# A minibinder for a Streptomycetaceae serine/threonine kinase

The target is a non-specific serine/threonine protein kinase from Streptomycetaceae.

Target sequence: MARNIGSRYTAHQILGRGSAGTVWLGEGPEGPVAIKLLREDLASDQELVGRFVQERTALLGLDHPHVVAVRDLVVDGNDLALVMTLVRGTDLRTRLDRERRLAPEAAVAIIADVADGLAAAHKAQIVHRDVKPENILLDMEGPLGPGGAHPPCSPTSASPS

Starting binder: DNYKRLLKTVKGEYGKEVLKELAKLIIEYQEFFADEFLKRFKKIVKKFKDEDDDIKDLYYKLQ

Computed backbone of the complex, before any changes:
């Protein structure tokens, strides 16, 4: 069932759930997006909302091929959501569980993409502590190139938890 | 060449912080990376170990 997120977005399908909220497949004015919807009890705490907005506003200006782009930030009543570029594919944790061991060329391609994203995040003064395989998205069909991963540069962006 | 690309990023602005973050990831999940990649990554870390005490510590954990 579709859910309205602010006035401009519709969330259609849960992609994943985490401790801070859920990630949805959604639709916006410019096409498909990933929507990270903050848990309602956290969204009703005005101090937490203020901090969330402050930390994520820097992400709106970051446009880098190896960082998942933040398109919008929705603050509307009890809705607190981070709208991001949809990365079609899986995460590194899931790939490691499936394959046991990465081939050398795949490993260096993924790690080089992660490195580029981390460097861009540091330059934008986004200090992210969650460099984990489940936060590294592997693009299967996106504009981000083969084997590329998008490290989350701040809180987990499009990655299911 | 993705090893050259990785090295270029690590030599650049914020490269030492990036290298530390990468090394911690690789150490924690070391069993999932092929030995060939681990050897070449260790060589990259070795280039910077004398410039930063945290990088030095991480280098010896990759052994």
């Amino acid at each position: 069932m579709a859910r309205n997120i602010g006035s401009r977005y519709t969330a259609h399908q849960i992609l994943g759930r985490g401790s801070a909220g859920t990630v949805w497949l959604g639709e916006g004015p410019e096409g498909p997006v990933a929507i990270k919807l903050l848990r309602e009890d956290l969204a009703s705490d005005q101090e937490l909302v203020g901090r969330f907005v402050q930390e994520r506003t820097a992400l709106l200006g970051l446009d880098h091929p190896h960082v998942v782009a933040v398109r919008d930030l929705v603050v509307d009543g009890n809705d607190l959501a981070l709208v991001m570029t949809l990365v079609r594919g899986t995460d590194l944790r899931t790939r490691l569980d499936r394959e046991r061991r990465l081939a050398p060329e795949a490993a260096v391609a993924i790690i080089a993409d992660v490195a580029d994203g981390l460097a861009a995040a540091h330059k934008a003064q986004i200090v992210h502590r969650d460099v984990k395989p489940e936060n590294i998205l592997l693009d299967m069909e996106g504009p981000l190139g083969p084997g590329g991963a998008h490290p989350p540069c701040s809180p987990t962006s499009a990655s299911p938890s | 060449d993705n090893y050259k690309r990785l090295l270029k990023t690590v030599k650049g602005e914020y490269g030492k912080e990036v290298l530390k973050e990468l090394a911690k990831l690789i150490i924690e999940y070391q069993e999932f990376f092929a030995d060939e990649f681990l050897k070449r990554f260790k060589k990259i870390v070795k280039k910077f170990k004398d410039e930063d005490d945290d990088i030095k510590d991480l280098y010896y954990k990759l052994q």

All structures and outcomes here are computed predictions, not experimental measurements.

## N2P + K24R

The binder bearing N2P + K24R is predicted to engage the target more tightly than the starting design does. In helix 1, proline keeps asparagine's contact with target V108 but leaves A109. Position 24 makes no steady contact either way. Proline may suit the start of a helix, but the contacts do not explain the gain. Both changes carry forward.

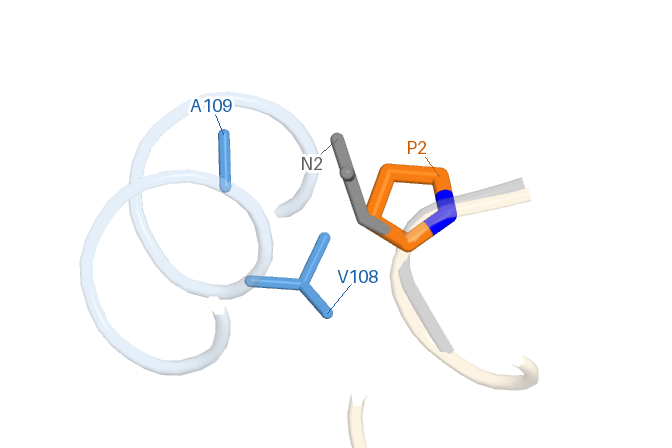
N2P beside target V108 and A109, with the old side chain gray, the new one orange and target residues blue. Dashes in these pictures mark polar contacts in a single prediction; the discussion ignores those that don't recur across predictions.

## R5L + E31D + F33A

With these changes, predicted affinity falls sharply. Leucine still touches target A112 but cannot replace arginine's salt bridges to D113 and D116. In the binder's loop, alanine gives up F33's packing against target L102 and A107. Binder D31 gains a salt bridge to target R101, apparently too little compensation.

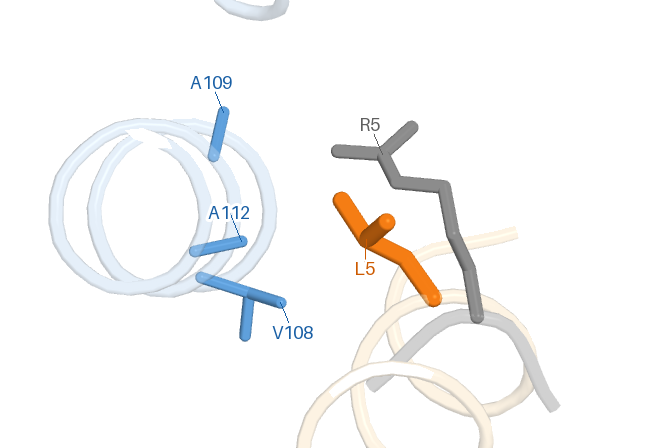
R5L near target V108, A109 and A112, with the old binder laid onto the new pose.

## E21Q + L22Y + L25A

Computed affinity turns out much lower, and the complex has no reliable model. These helix 2 positions previously met target L118 and H122, the hydrophobic patch around I111, and the stretch from V131 to P133, respectively. Tyrosine may crowd the patch while alanine leaves a gap.

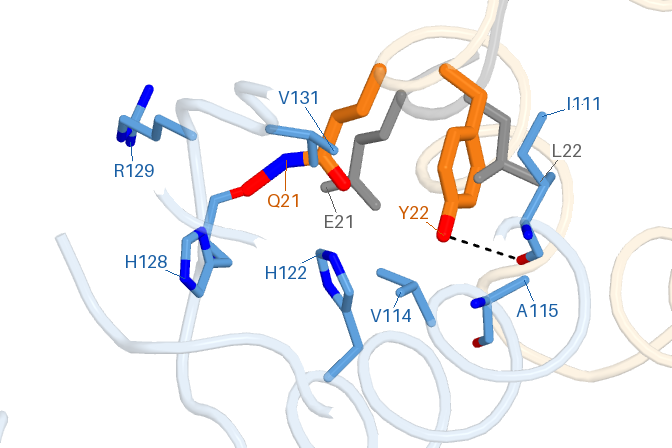
L22Y and E21Q near target I111, V114, A115 and H122.

## I26F + D57A

This variant is predicted to bind more tightly than the best design so far. F26 rests on target I111, as isoleucine did, and its larger ring may cover that greasy surface better. Position 57, in helix 4, has no steady target contact. Neither change is tested alone, and both are kept.

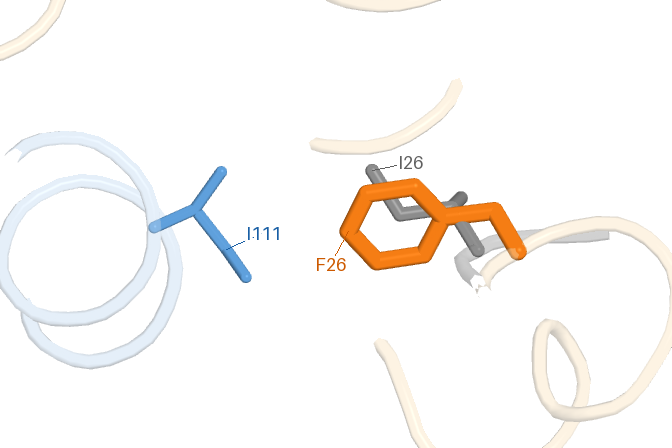
I26F beside target I111.

## Y29Q + F32M

Modelled affinity drops steeply. Q29 stays against target P133 and adds a hydrogen bond to R93. M32 keeps target L96 and reaches R93 and P133, but the backbone hydrogen bonds from binder positions 32 and 34 to target L102 disappear. Removing both rings may unsettle the end of helix 2.

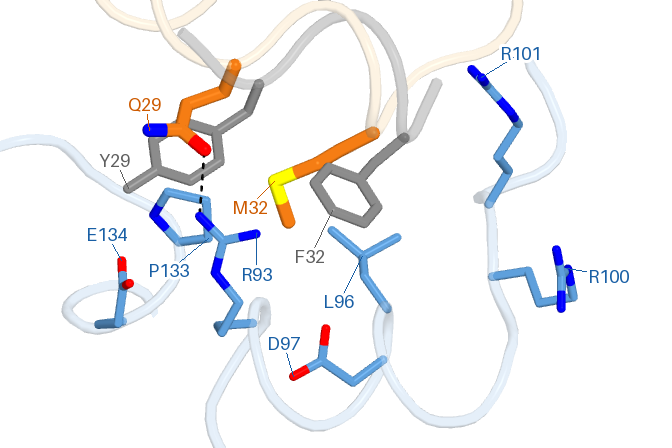
F32M and Y29Q near target R93, L96 and P133.

## R5L + F26H

Predicted affinity comes out far lower. Leucine again forfeits the salt bridges to target D113 and D116, and binder T9 again loses its hydrogen bond to D116. H26 still touches target I111, though with a more polar ring. Both R5L variants fare badly, suggesting that the charge matters.

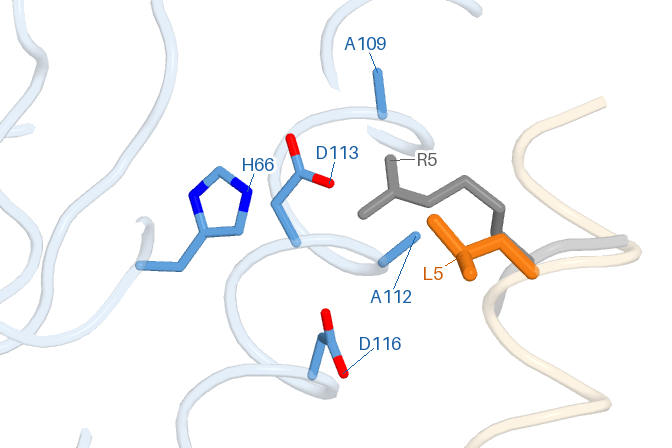
R5L near target A112, D113 and D116.

## E21D + Q30K + F32H

This binder is expected to hold the target about as tightly as the best design so far, and is not kept. The shorter D21 trades packing on target L118 and H122 for V131, and hydrogen-bonds to H128 as well as H122. H32 preserves phenylalanine's contact with target L96 and its backbone bond to L102. Position 30 stays off the interface.

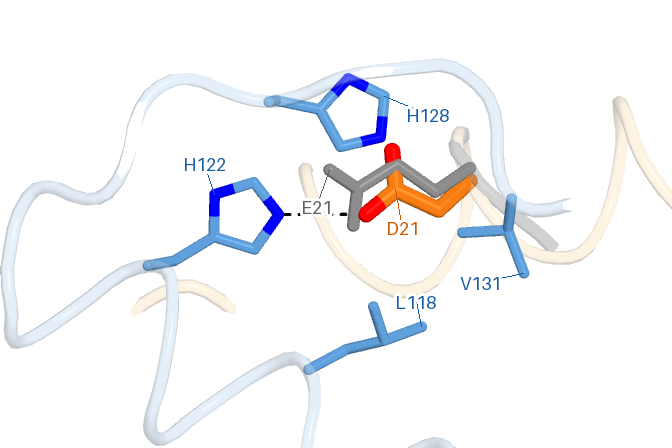
E21D among target L118, H122, H128 and V131.

## L25F + F32H

With this pair, predicted affinity stays roughly where it was. F25 adds target V131 to leucine's contacts with K132 and P133, while H32 again stands in for phenylalanine. The extra contact brings no evident benefit, and neither change is adopted here.

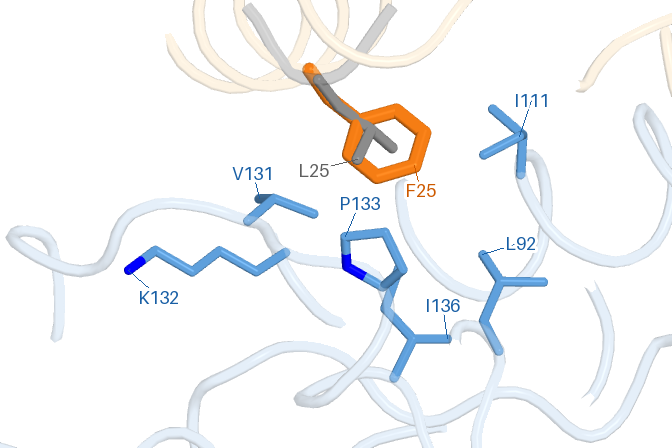
L25F beside target V131, K132 and P133.

## L22Q + F33I

Computed affinity is much lower, with no dependable binding arrangement. L22 had rested on target I111, and F33 on L96, L102 and A107. A polar amide and a smaller, branched side chain probably suit these hydrophobic surfaces poorly, though either could be responsible.

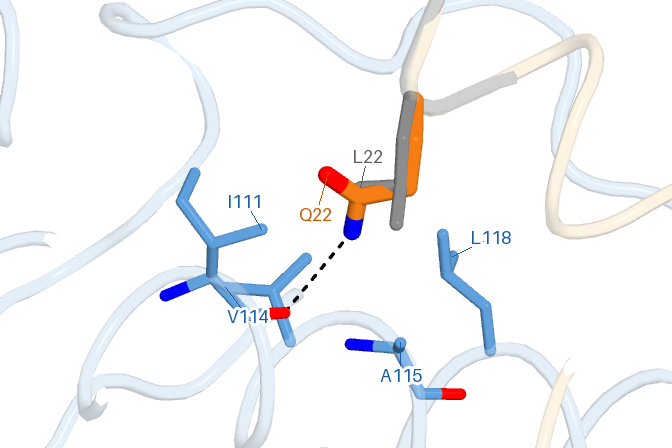
L22Q near target I111, V114, A115 and L118.

## E13P + L25F + F32H

The variant is modelled as binding about as tightly as the best design so far, which stays in place. Loop residue E13 only grazed target A119, and proline makes no steady contact. F25 now extends to target I136 as well as V131, and H32 retains the old contacts. Broader coverage again yields no clear gain.

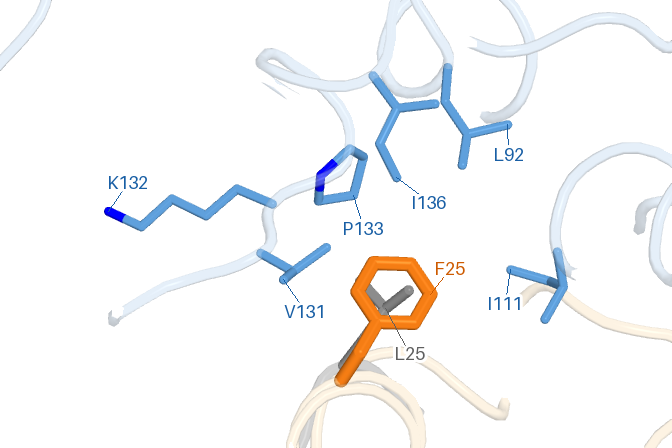
L25F near target V131, K132, P133 and I136.

## E31D + A34S + E36R

Predicted affinity falls a long way. D31 gains a backbone hydrogen bond to target R101, but S34 and R36 scarcely reach P104, where their predecessors packed. Binder positions 32 and 34 lose their backbone bonds to target L102, and binder F33 leaves L102 and A107. The whole turn seems to loosen.

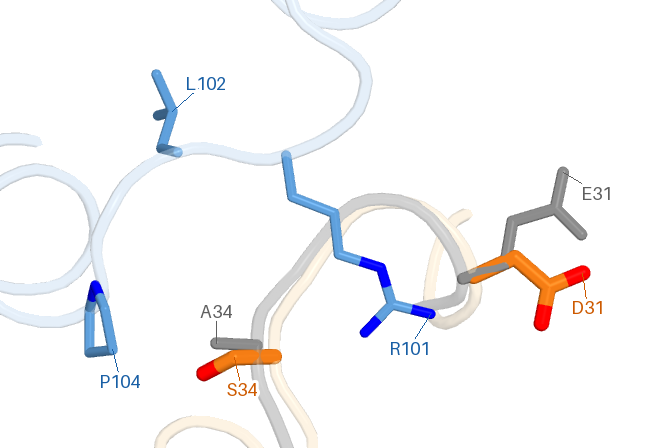
A34S and E31D near target R101, L102 and P104.

## L22W + F37Y

Modelled affinity turns out far lower, and no trustworthy complex emerges. L22 had touched target I111, while F37, in helix 3, lay against P104, A107, V108 and I111. Tryptophan may be too bulky, and tyrosine's hydroxyl may lack a partner in this nonpolar patch.

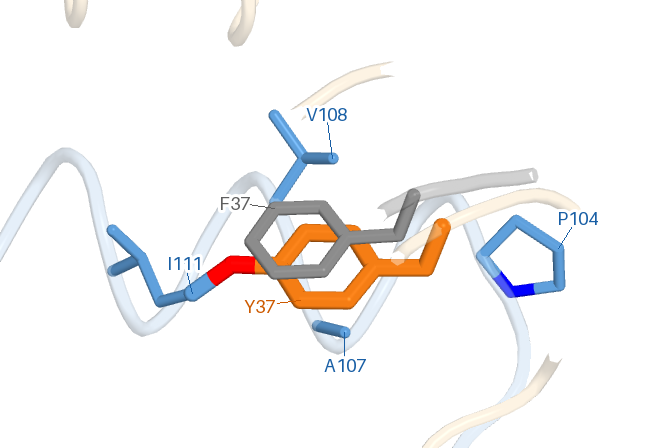
F37Y near target P104, A107, V108 and I111.

## R5K + E21R + L25F

This binder is predicted to engage about as tightly as the best design so far, and is set aside. K5 preserves the salt bridges to target D113 and D116. R21 leaves target L118 and H122 to hydrogen-bond with the backbone of H128 and R129, and F25 again adds V131 and I136. The backbone bonds to target L102 vanish, so losing them is not always costly overall.

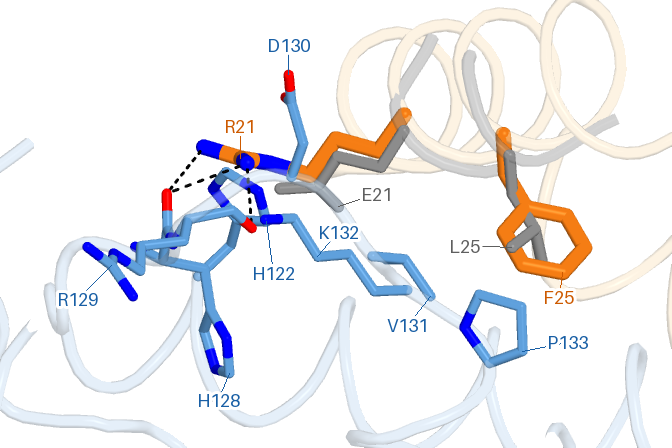
E21R and L25F near target H122, H128, R129, V131 and P133.

## A23L + F32H + D35N

With these changes, predicted affinity rises. H32 keeps its contacts with target L96 and L102 and adds a hydrogen bond to the R100 backbone, while binder E31 gains a backbone bond to target R101. N35 only brushes R101, and L23, like alanine, has no steady contact. Earlier F32H variants were neutral, so histidine cannot take sole credit. All three changes carry forward.

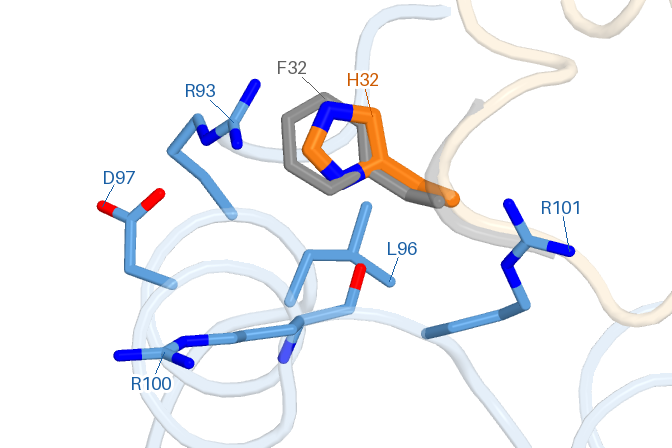
F32H near target L96, R100 and R101.

## F33W + F37N

Computed affinity ends up much lower. W33 shifts from target L102 and A107 to L92 and L96. N37 hydrogen-bonds to the target's L102 backbone and keeps A107, but abandons P104, V108 and I111. Binder positions 31, 32 and 34 lose their backbone bonds. The new polar bond probably cannot replace so much packing.

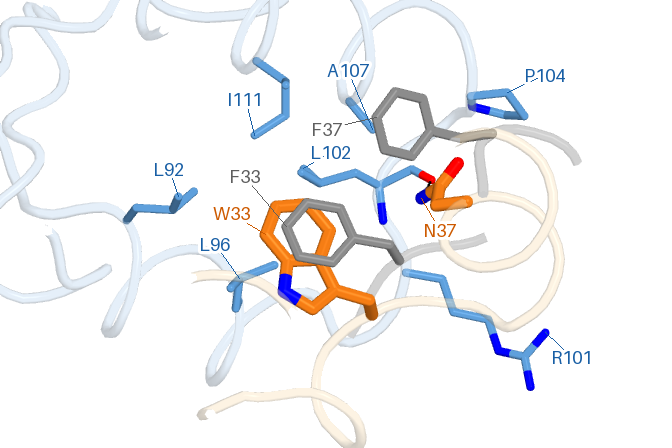
F37N and F33W near target L92, L96, L102, A107 and I111.

## R24Y + L25Y + Y29W

This variant is expected to bind far less tightly than the best design so far. Y25 keeps target V131 but moves from P133 toward R129 and D130, hydrogen-bonding to the R129 backbone. W29 still meets target P133, and position 24 stays clear. Neighboring large rings may crowd each other, but the contacts leave the size of the loss unexplained.

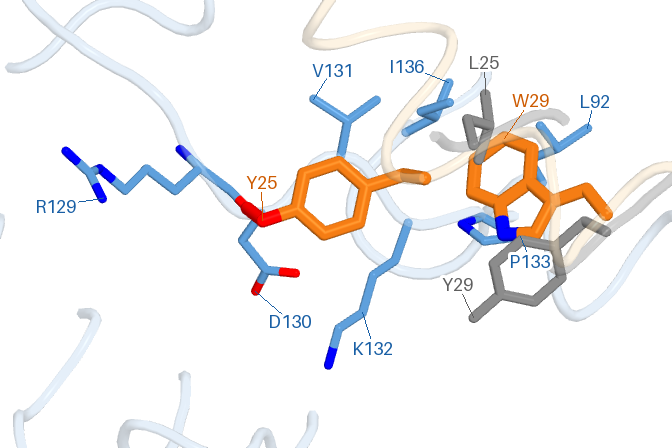
L25Y and Y29W near target R129, D130, V131 and P133.

## F33Y + N35Q

Predicted affinity declines sharply. Y33 touches target L96 instead of L102 and A107, and Q35 loses asparagine's faint contact with R101. The added hydroxyl may keep the ring from settling where phenylalanine sat.

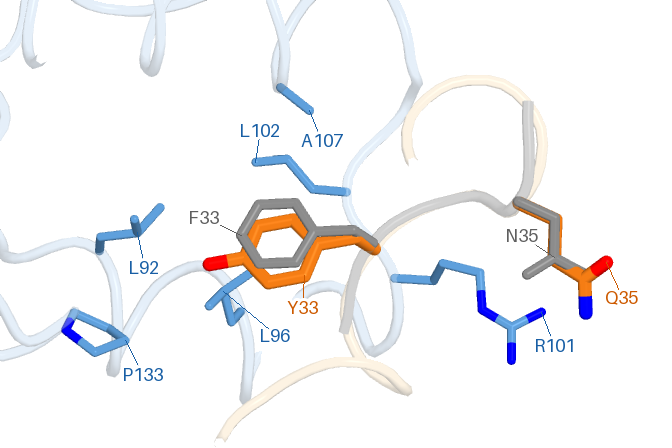
F33Y and N35Q near target L96, R101, L102 and A107.

## The final design

The best design overall carries N2P + A23L + K24R + I26F + F32H + D35N + D57A. It is predicted to bind far more tightly than the start, with a confidently modelled interface.

Final binder: DPYKRLLKTVKGEYGKEVLKELLRLFIEYQEHFANEFLKRFKKIVKKFKDEDDDIKALYYKLQ

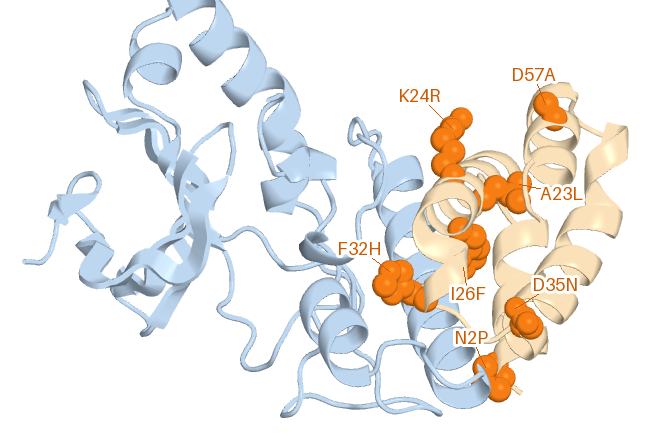
The final complex, with the target pale blue, the binder pale orange and changed side chains as orange spheres.

## What the predictions favor

The predictions favor hydrophobic cover along the target helix from P104 to A119. Binder L6, L22, F26 and F37 surround target I111, V18 covers A115, L118 and A119, and F33 rests on L102 and A107. Every variant replacing L22, F33 or F37 fares much worse, although always alongside other changes. Smaller, bulkier or more polar substitutes there are best avoided.

Binder position 5 favors a positive charge, arginine or lysine, facing target D113 and D116, with T9 hydrogen-bonding nearby. Position 32 accepts a flat ring, phenylalanine or histidine, against target L96. Together with A34, it supplies backbone bonds to target L102 that are generally worth preserving.

Near target P133, the models favor tyrosine at binder position 29 and leucine or phenylalanine at 25. Position 21 is more permissive, accommodating glutamate, aspartate or arginine around target H122 and H128. Across these variants, new polar contacts do not appear to repay the loss of hydrophobic packing.